Scientist: The binder covers a patch of strands and neighbouring helices on the N-terminal domain of a Pseudonocardia IS111A/IS1328/IS1533 transposase.

The target is: MVDVATHAGERTFEVVAWLSERHLVLYVPEIEAATTAAAMPDAEDAARSLIVDLTGLDPAAVRCEIRLGRARGGLGGPPLPAV

The starting nanobody is: QVQLAETGGGLVQPGGARTLSCAASESILRLLFVGWYRQAPGKPRELVAEISTSGSTKYGDSLKGRFTISRDNAANTVNLQMNNLAPEDTALYYCNAERVRGFQQYDYWGQGTQVTVSS

Modelled complex:
Amino acid sequence: MVDVATHAGERTFEVVAWLSERHLVLYVPEIEAATTAAAMPDAEDAARSLIVDLTGLDPAAVRCEIRLGRARGGLGGPPLPAV
Amino acid sequence: QVQLAETGGGLVQPGGARTLSCAASESILRLLFVGWYRQAPGKPRELVAEISTSGSTKYGDSLKGRFTISRDNAANTVNLQMNNLAPEDTALYYCNAERVRGFQQYDYWGQGTQVTVSS
């Protein structure tokens, strides 16, 4: 039996996470949109929700690769805001 | 460029209720935060309420739970329900939005709608 061709159209999105005051901000560059989560354990569900709402993709077809903005030795992420 | 249009202002009696709506020219799902601020003459602008794309909310300290912010995704509006209005709530109410684009954060403001509470 052919296992589920439902993987056709599966998409992986890069997500960049940073703390802003009391929010974890989750930015998705490909769709140029952001959302918040309470903490990292909630981050993937929050990002998937944003992506689904903006793209109309099946939630099961959305994969997220979440990276901290400045945590990877200077890789990627937003400029620090002035305080 | 995000344009914000406030509606629902006007004259209201003390103890009354009113709903303000903020319509955005862009999907509110792309706006990290949408919020309401107010400014009475001679006073600094203050936060009334804000809501994030995830539905997280924050309220100004002086509101005592009388106000509720919500999103209406179908209407593409952010609404402020104001209850038990008092003269101290008289102010110009502004919609504000924050957007992240190209790893930059941008703020946009509406022109404001006046709420006047008087007997």
């Amino acid at each position: 039996m052919v296992d589920v061709a439902t993987h056709a159209g599966e998409r992986t999105f890069e997500v960049v996470a940073w703390l802003s005051e009391r929010h974890l901000v989750l930015y998705v560059p490909e769709i140029e949109a952001a959302t918040t989560a309470a903490a990292m354990p909630d981050a993937e569900d929050a990002a998937r929700s944003l992506i689904v709402d903006l793209t109309g993709l099946d939630p099961a077809a959305v994969r997220c690769e979440i990276r901290l903005g400045r945590a990877r030795g200077g890789l990627g992420g937003p400029p620090l805001p002035a305080v | 460029q995000v344009q914000l249009a406030e509606t629902g202002g006007g004259l209201v009696q003390p103890g009354g209720a009113r709903t303000l709506s903020c319509a955005a020219s862009e999907s509110i799902l792309r706006l990290l935060f949408v919020g309401w601020y107010r400014q009475a003459p001679g006073k600094p602008r203050e936060l009334v309420a804000e809501i994030s794309t995830s539905g997280s909310t924050k309220y100004g300290d002086s509101l005592k739970g009388r106000f509720t912010i919500s999103r209406d995704n179908a209407a593409n509006t952010v609404n402020l329900q104001m209850n038990n209005l008092a003269p101290e709530d008289t102010a110009l109410y502004y919609c504000n939005a924050e957007r992240v684009r190209g790893f930059q954060q941008y703020d946009y403001w509406g022109q404001g709608t006046q709420v006047t509470v008087s007997s």

Colleague: Numbering is sequential along each chain. These structures and binding effects may be plausible, but all are computed, not measured.

Scientist: First, G102N and F103Y in the binder's CDR3. Gly102's backbone hydrogen-bonds to target Tyr27, while Phe103 rests against Val16, Tyr27, Pro29 and Pro78. True or false: this variant outperforms the start.

Colleague: True, by prediction, and it becomes the current lead. Asn102 adds a backbone bond to target Glu32, and Tyr103 one to Tyr27. These may outweigh binder Arg101's lost salt bridge to Glu32.

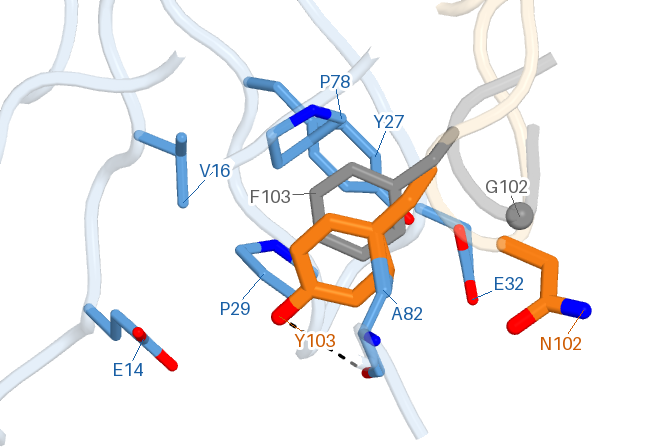
G102N and F103Y near Tyr27, Pro29 and Glu32, with old side chains gray, new ones orange and target residues blue. Throughout, dashed lines are the polar contacts of just the one model drawn; a bond that most other predictions lack is treated as absent in the text.

Scientist: CDR1's Leu32 nestles against target Val25, Ala34 and Thr35; CDR2's Ser54 hydrogen-bonds to Thr35 and Thr36. Which way do L32K and S54G push binding?

Colleague: Sharply downward, in the prediction. The binder shifts and Gly54 loses the Thr36 bond. Lys32 probably brings an unwelcome charge to a largely nonpolar patch.

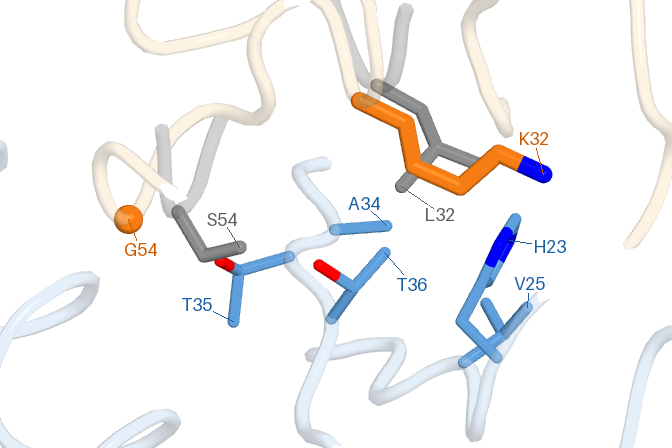
L32K and S54G beside target Val25, Ala34, Thr35 and Thr36.

Scientist: Arg99 bonds to target Glu32's backbone, and Tyr103 lies against Tyr27 and Pro29. What would you expect from R99P with Y103T?

Colleague: Expect much weaker binding. No reliable pose emerges, so I can only suggest that proline constrains CDR3 or threonine covers too little surface.

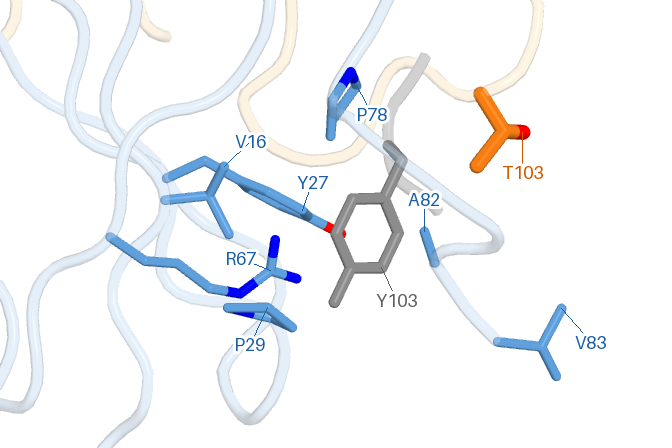
Y103T, overlaid on the earlier pose, near target Tyr27 and Pro29.

Scientist: True or false: K58E with Y103G costs binding. CDR2's Lys58 grazes target Glu21, and Tyr103 is still against Tyr27 and Pro29.

Colleague: True, with a large predicted loss. Glu58 forms a salt bridge with target Arg22 and Gly103 keeps the backbone bond, but apparently neither makes up for the missing ring.

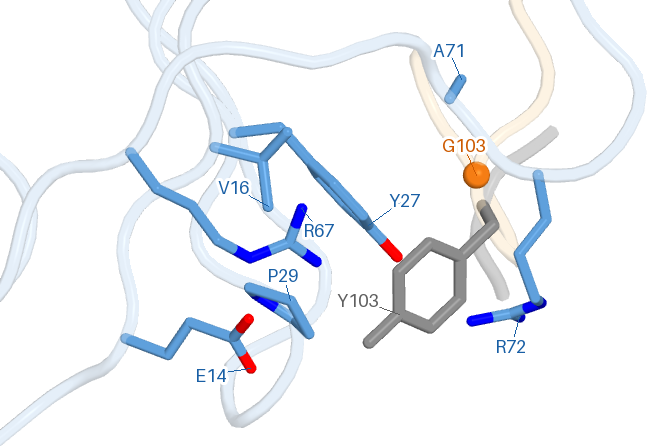
Y103G near target Tyr27 and Pro29.

Scientist: Your best estimate for S54A, Q105D and D107N? Ser54 bonds to target Thr35 and Thr36; the two CDR3 residues have no stable partners.

Colleague: They strengthen binding, by this estimate, and carry forward. Ala54 only brushes those threonines, so the serine's bonds seem dispensable. Asp105 skims target Arg72 and Leu75, perhaps helped by opposite charge on the arginine, while Asn107 stays unengaged. No single substitution can be credited.

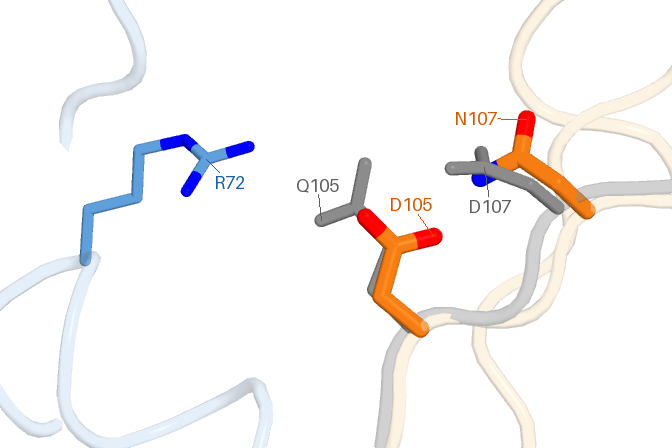
Q105D and D107N with target Arg72.

Scientist: Arg30 in CDR1 bonds to target Ile31's backbone and leans on Leu54. If the current lead acquires R30Y, plus A54P beside the threonines, where does binding move?

Colleague: Probably nowhere, so neither is kept. Tyr30 lies against target Ala33 and Leu54, perhaps trading a hydrogen bond for packing. Pro54 stays peripheral.

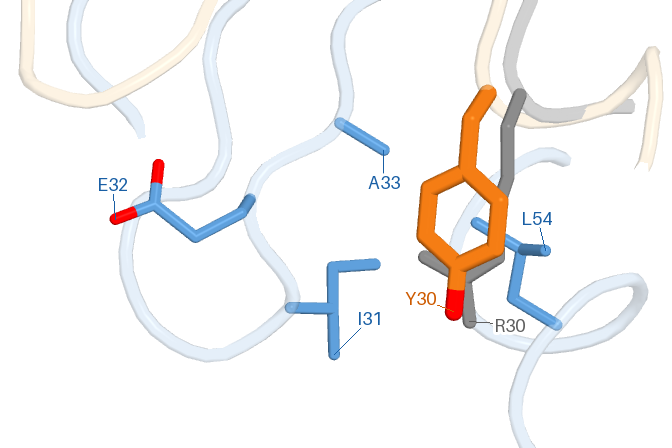
R30Y beside target Ile31, Ala33 and Leu54.

Scientist: CDR2's Thr53 bonds to target Ala34's backbone and touches Thr35. True or false: T53E, with Y103I replacing the ring against Tyr27, outperforms the current lead.

Colleague: False; it is predicted to fall far short, with no dependable pose. Isoleucine may mimic a flat ring poorly, and glutamate could be repelled by target Asp53.

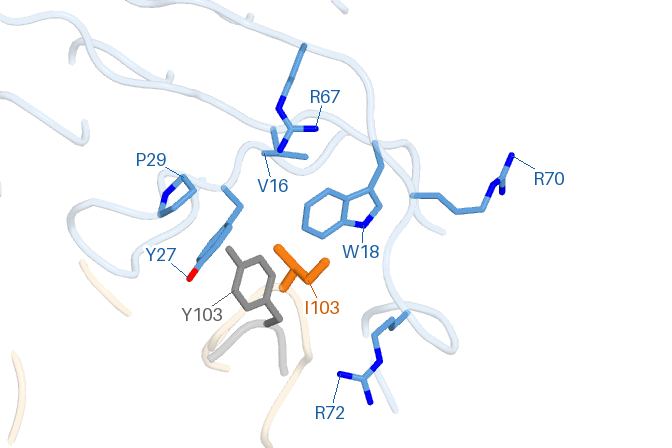
Y103I near target Tyr27 and Pro29.

Scientist: In CDR3, Val100 sits against target Trp18, Tyr27 and Ala34, Arg101 touches Glu32, and Asn102 bonds to Tyr27 and Glu32. Which way do V100Q, R101K and N102A push binding?

Colleague: Downward, as modelled. Lys101 still reaches Glu32, but Ala102 loses its bond there and Gln100 loses Trp18. A polar amide probably suits that aromatic patch less than valine does.

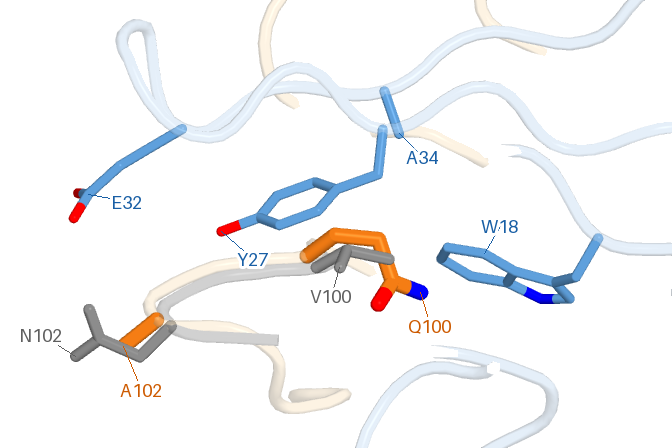
V100Q and N102A among target Trp18, Tyr27, Glu32 and Ala34.

Scientist: What would you expect from F33K, T53R and S56G? Phe33 rests on target His23, Thr53 meets Ala34 and Thr35, and Ser56 grazes His23 and Thr36.

Colleague: Expect roughly unchanged binding, so the current lead stays. Lys33 forms a salt bridge with target Glu21, Arg53 forms one with Asp53 and touches Leu50, and Gly56 loses contact. The new charge pairs may merely offset what is surrendered.

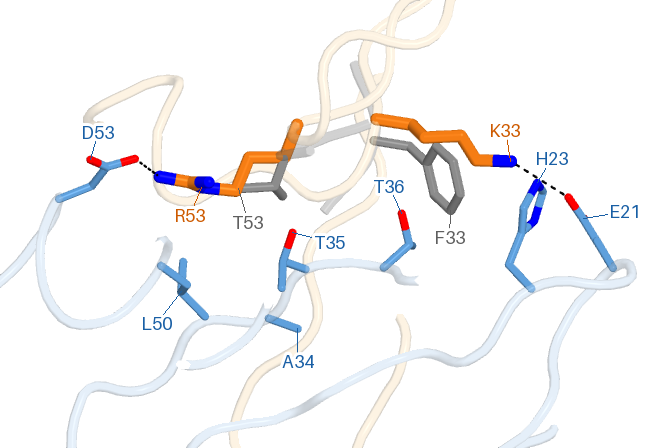
F33K and T53R near target Glu21, His23, Leu50 and Asp53.

Scientist: Ser27 in CDR1 brushes target Leu54, while Thr53 and Tyr103 hold Ala34 and Tyr27 respectively. True or false: S27Y, T53I and Y103R cost binding.

Colleague: True, and heavily, by prediction. The binder's new tyrosine reaches Leu54, but Ile53 loses the Ala34 bond. Arg103 touches target Val16 and Tyr27 while giving up Pro29 and the backbone bond. Those losses plausibly dominate.

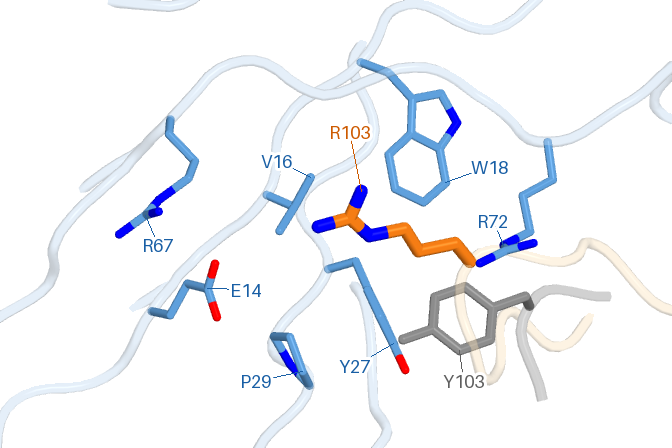
Y103R near target Val16, Tyr27 and Pro29.

Scientist: Do R99H and Y103L strengthen, weaken or preserve binding? They replace residues bonded to target Glu32 and Tyr27.

Colleague: They weaken it greatly, by this estimate, and no placement is trustworthy. Histidine may be too short to do arginine's job, or hydrophobicity alone may be insufficient at binder position 103.

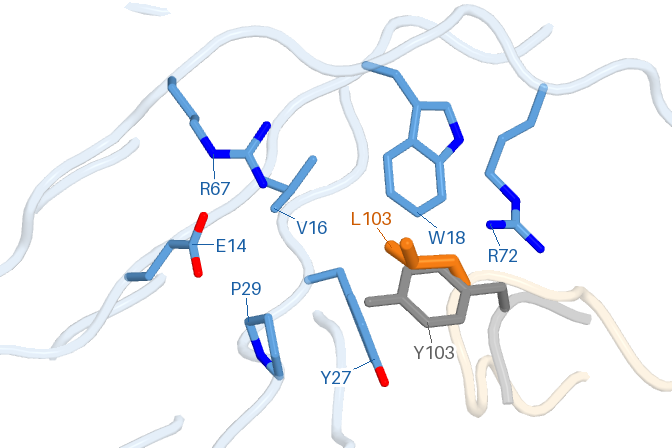
Y103L near target Tyr27 and Pro29.

Scientist: Suppose the current lead acquires S27V, L32N and Q104M. Ser27 grazes target Leu54, Leu32 covers Val25, Ala34 and Thr35, and Gln104 has no regular partner. Where does binding move?

Colleague: Far downward, most likely. Val27 loses contact, Met104 just skims target Arg72, and Asn32 retains only Ala34. Losing leucine's nonpolar cover is a likely cause.

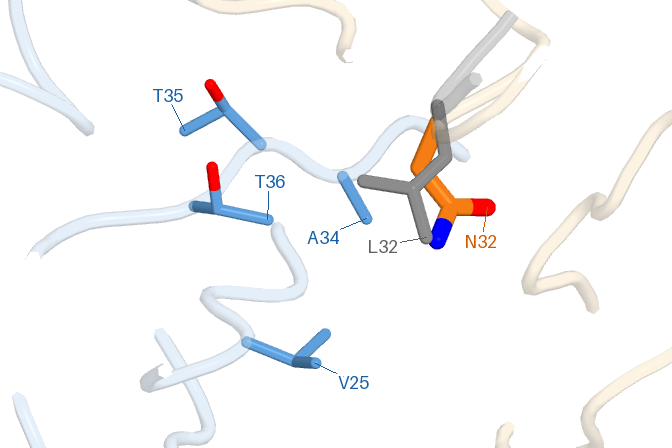
L32N beside target Val25, Ala34 and Thr35.

Scientist: True or false: L32M with V100L outperforms the current lead. The present residues flank target Ala34, touching Val25 and Trp18 respectively.

Colleague: False; predicted binding is far weaker, without a convincing pose. Both replacements are hydrophobic, so shape may matter at one or both sites.

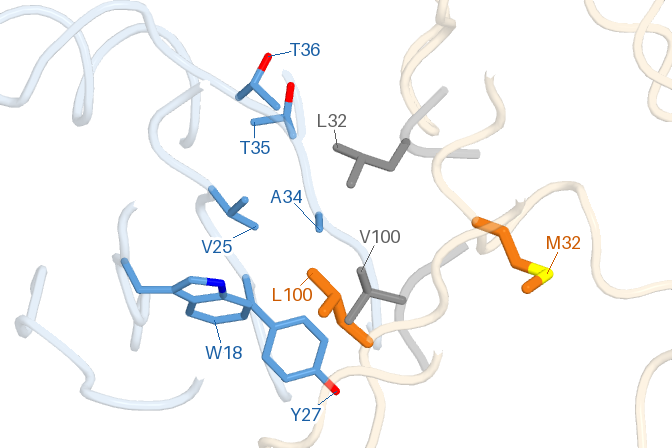
L32M and V100L near target Trp18, Val25 and Ala34.

Scientist: Which way do L29M, L32K and Y103F push binding? Leu29 touches target Asp53 and Leu54, Leu32 covers Val25, Ala34 and Thr35, and Tyr103 meets Tyr27 and Pro29.

Colleague: Steeply downward, as computed. Met29 loses Asp53, yet Phe103 keeps its partners and adds Val16 and Arg72. Lys32 also keeps leucine's neighbours, so I suspect the cost of burying its charge.

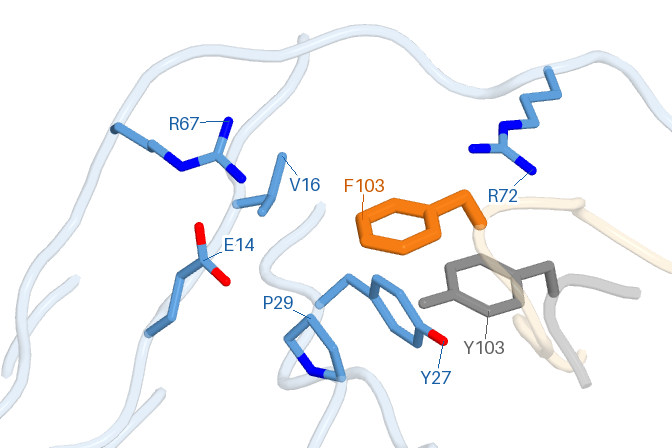
Y103F near target Val16, Tyr27, Pro29 and Arg72.

Scientist: Neither Gln104 nor Tyr106 in CDR3 touches the target consistently. What would you expect from Q104E with Y106H?

Colleague: Expect stronger binding, probably; both join the current lead. Neither new residue finds a lasting partner, so contacts don't explain the gain.

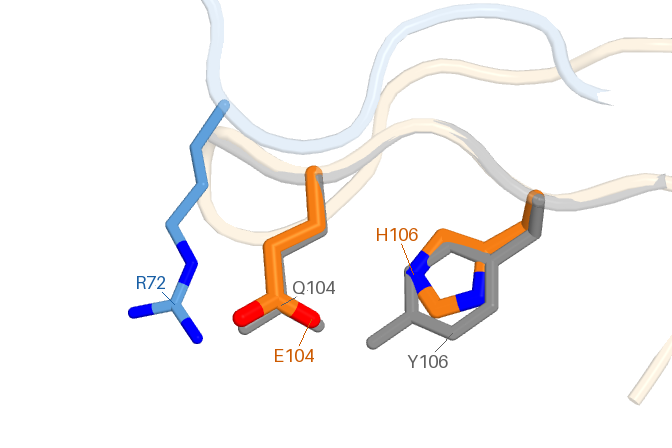
Q104E and Y106H near target Arg72, with the old binder overlaid on the new pose.

Scientist: True or false: L29V with R30E costs binding. Both present residues touch target Leu54, with Leu29 also on Asp53 and Arg30 bonded to Ile31.

Colleague: True; much is predicted to be lost. Both positions disengage, the binder shifts, and its Arg99 loses the bond to target Glu32. Valine may lack reach, and glutamate may be repelled by this acidic region.

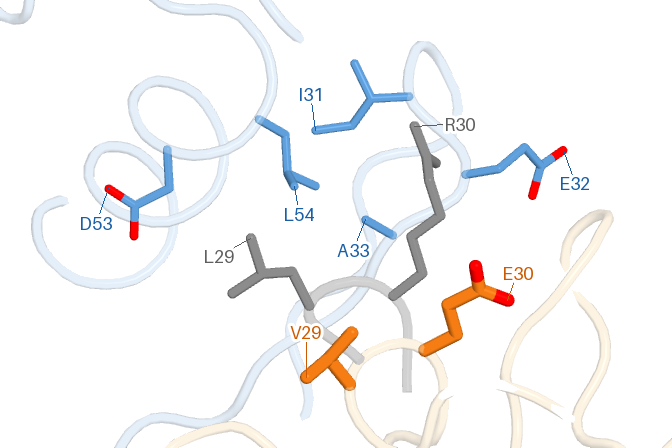
L29V and R30E near target Ile31, Asp53 and Leu54.

Scientist: Which design is best overall?

Colleague: The one carrying S54A, G102N, F103Y, Q104E, Q105D, Y106H and D107N. It has a confidently modelled interface and is predicted to bind far better than the start.

Its sequence is: QVQLAETGGGLVQPGGARTLSCAASESILRLLFVGWYRQAPGKPRELVAEISTAGSTKYGDSLKGRFTISRDNAANTVNLQMNNLAPEDTALYYCNAERVRNYEDHNYWGQGTQVTVSS

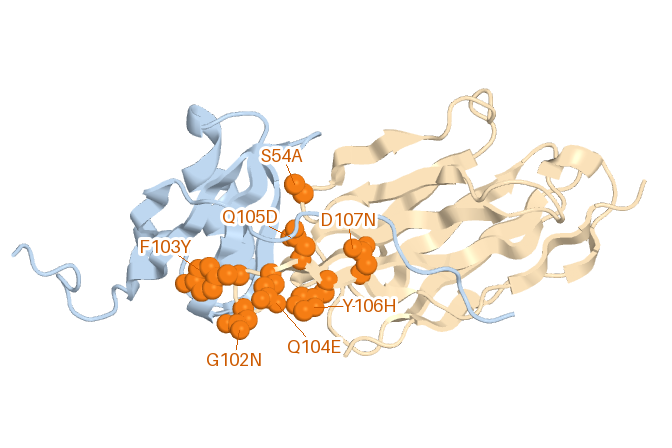
The final complex, with the target pale blue, the binder pale orange and side chains that differ from the start as orange spheres.

Scientist: So what does this target want from a binder?

Colleague: Every step combines substitutions, so individual preferences are inferences. The predictions favor leucine at binder position 32 against target Val25 and Ala34, valine at 100 against Trp18, and an aromatic ring at 103 against Tyr27 and Pro29. They also favor keeping Leu29 on the target's helical Leu54, and Arg99 and Asn102 for hydrogen bonds around target Glu32.

There is more latitude at binder positions 30, 33, 53 and 54, and acidic residues at 104 and 105 accompany predicted gains. Avoid polar or charged side chains at 32 and 100, nonaromatic ones at 103, and probably acids at 30 and 53. Even conservative hydrophobic swaps deserve caution, and a new salt bridge is not expected to rescue lost central packing.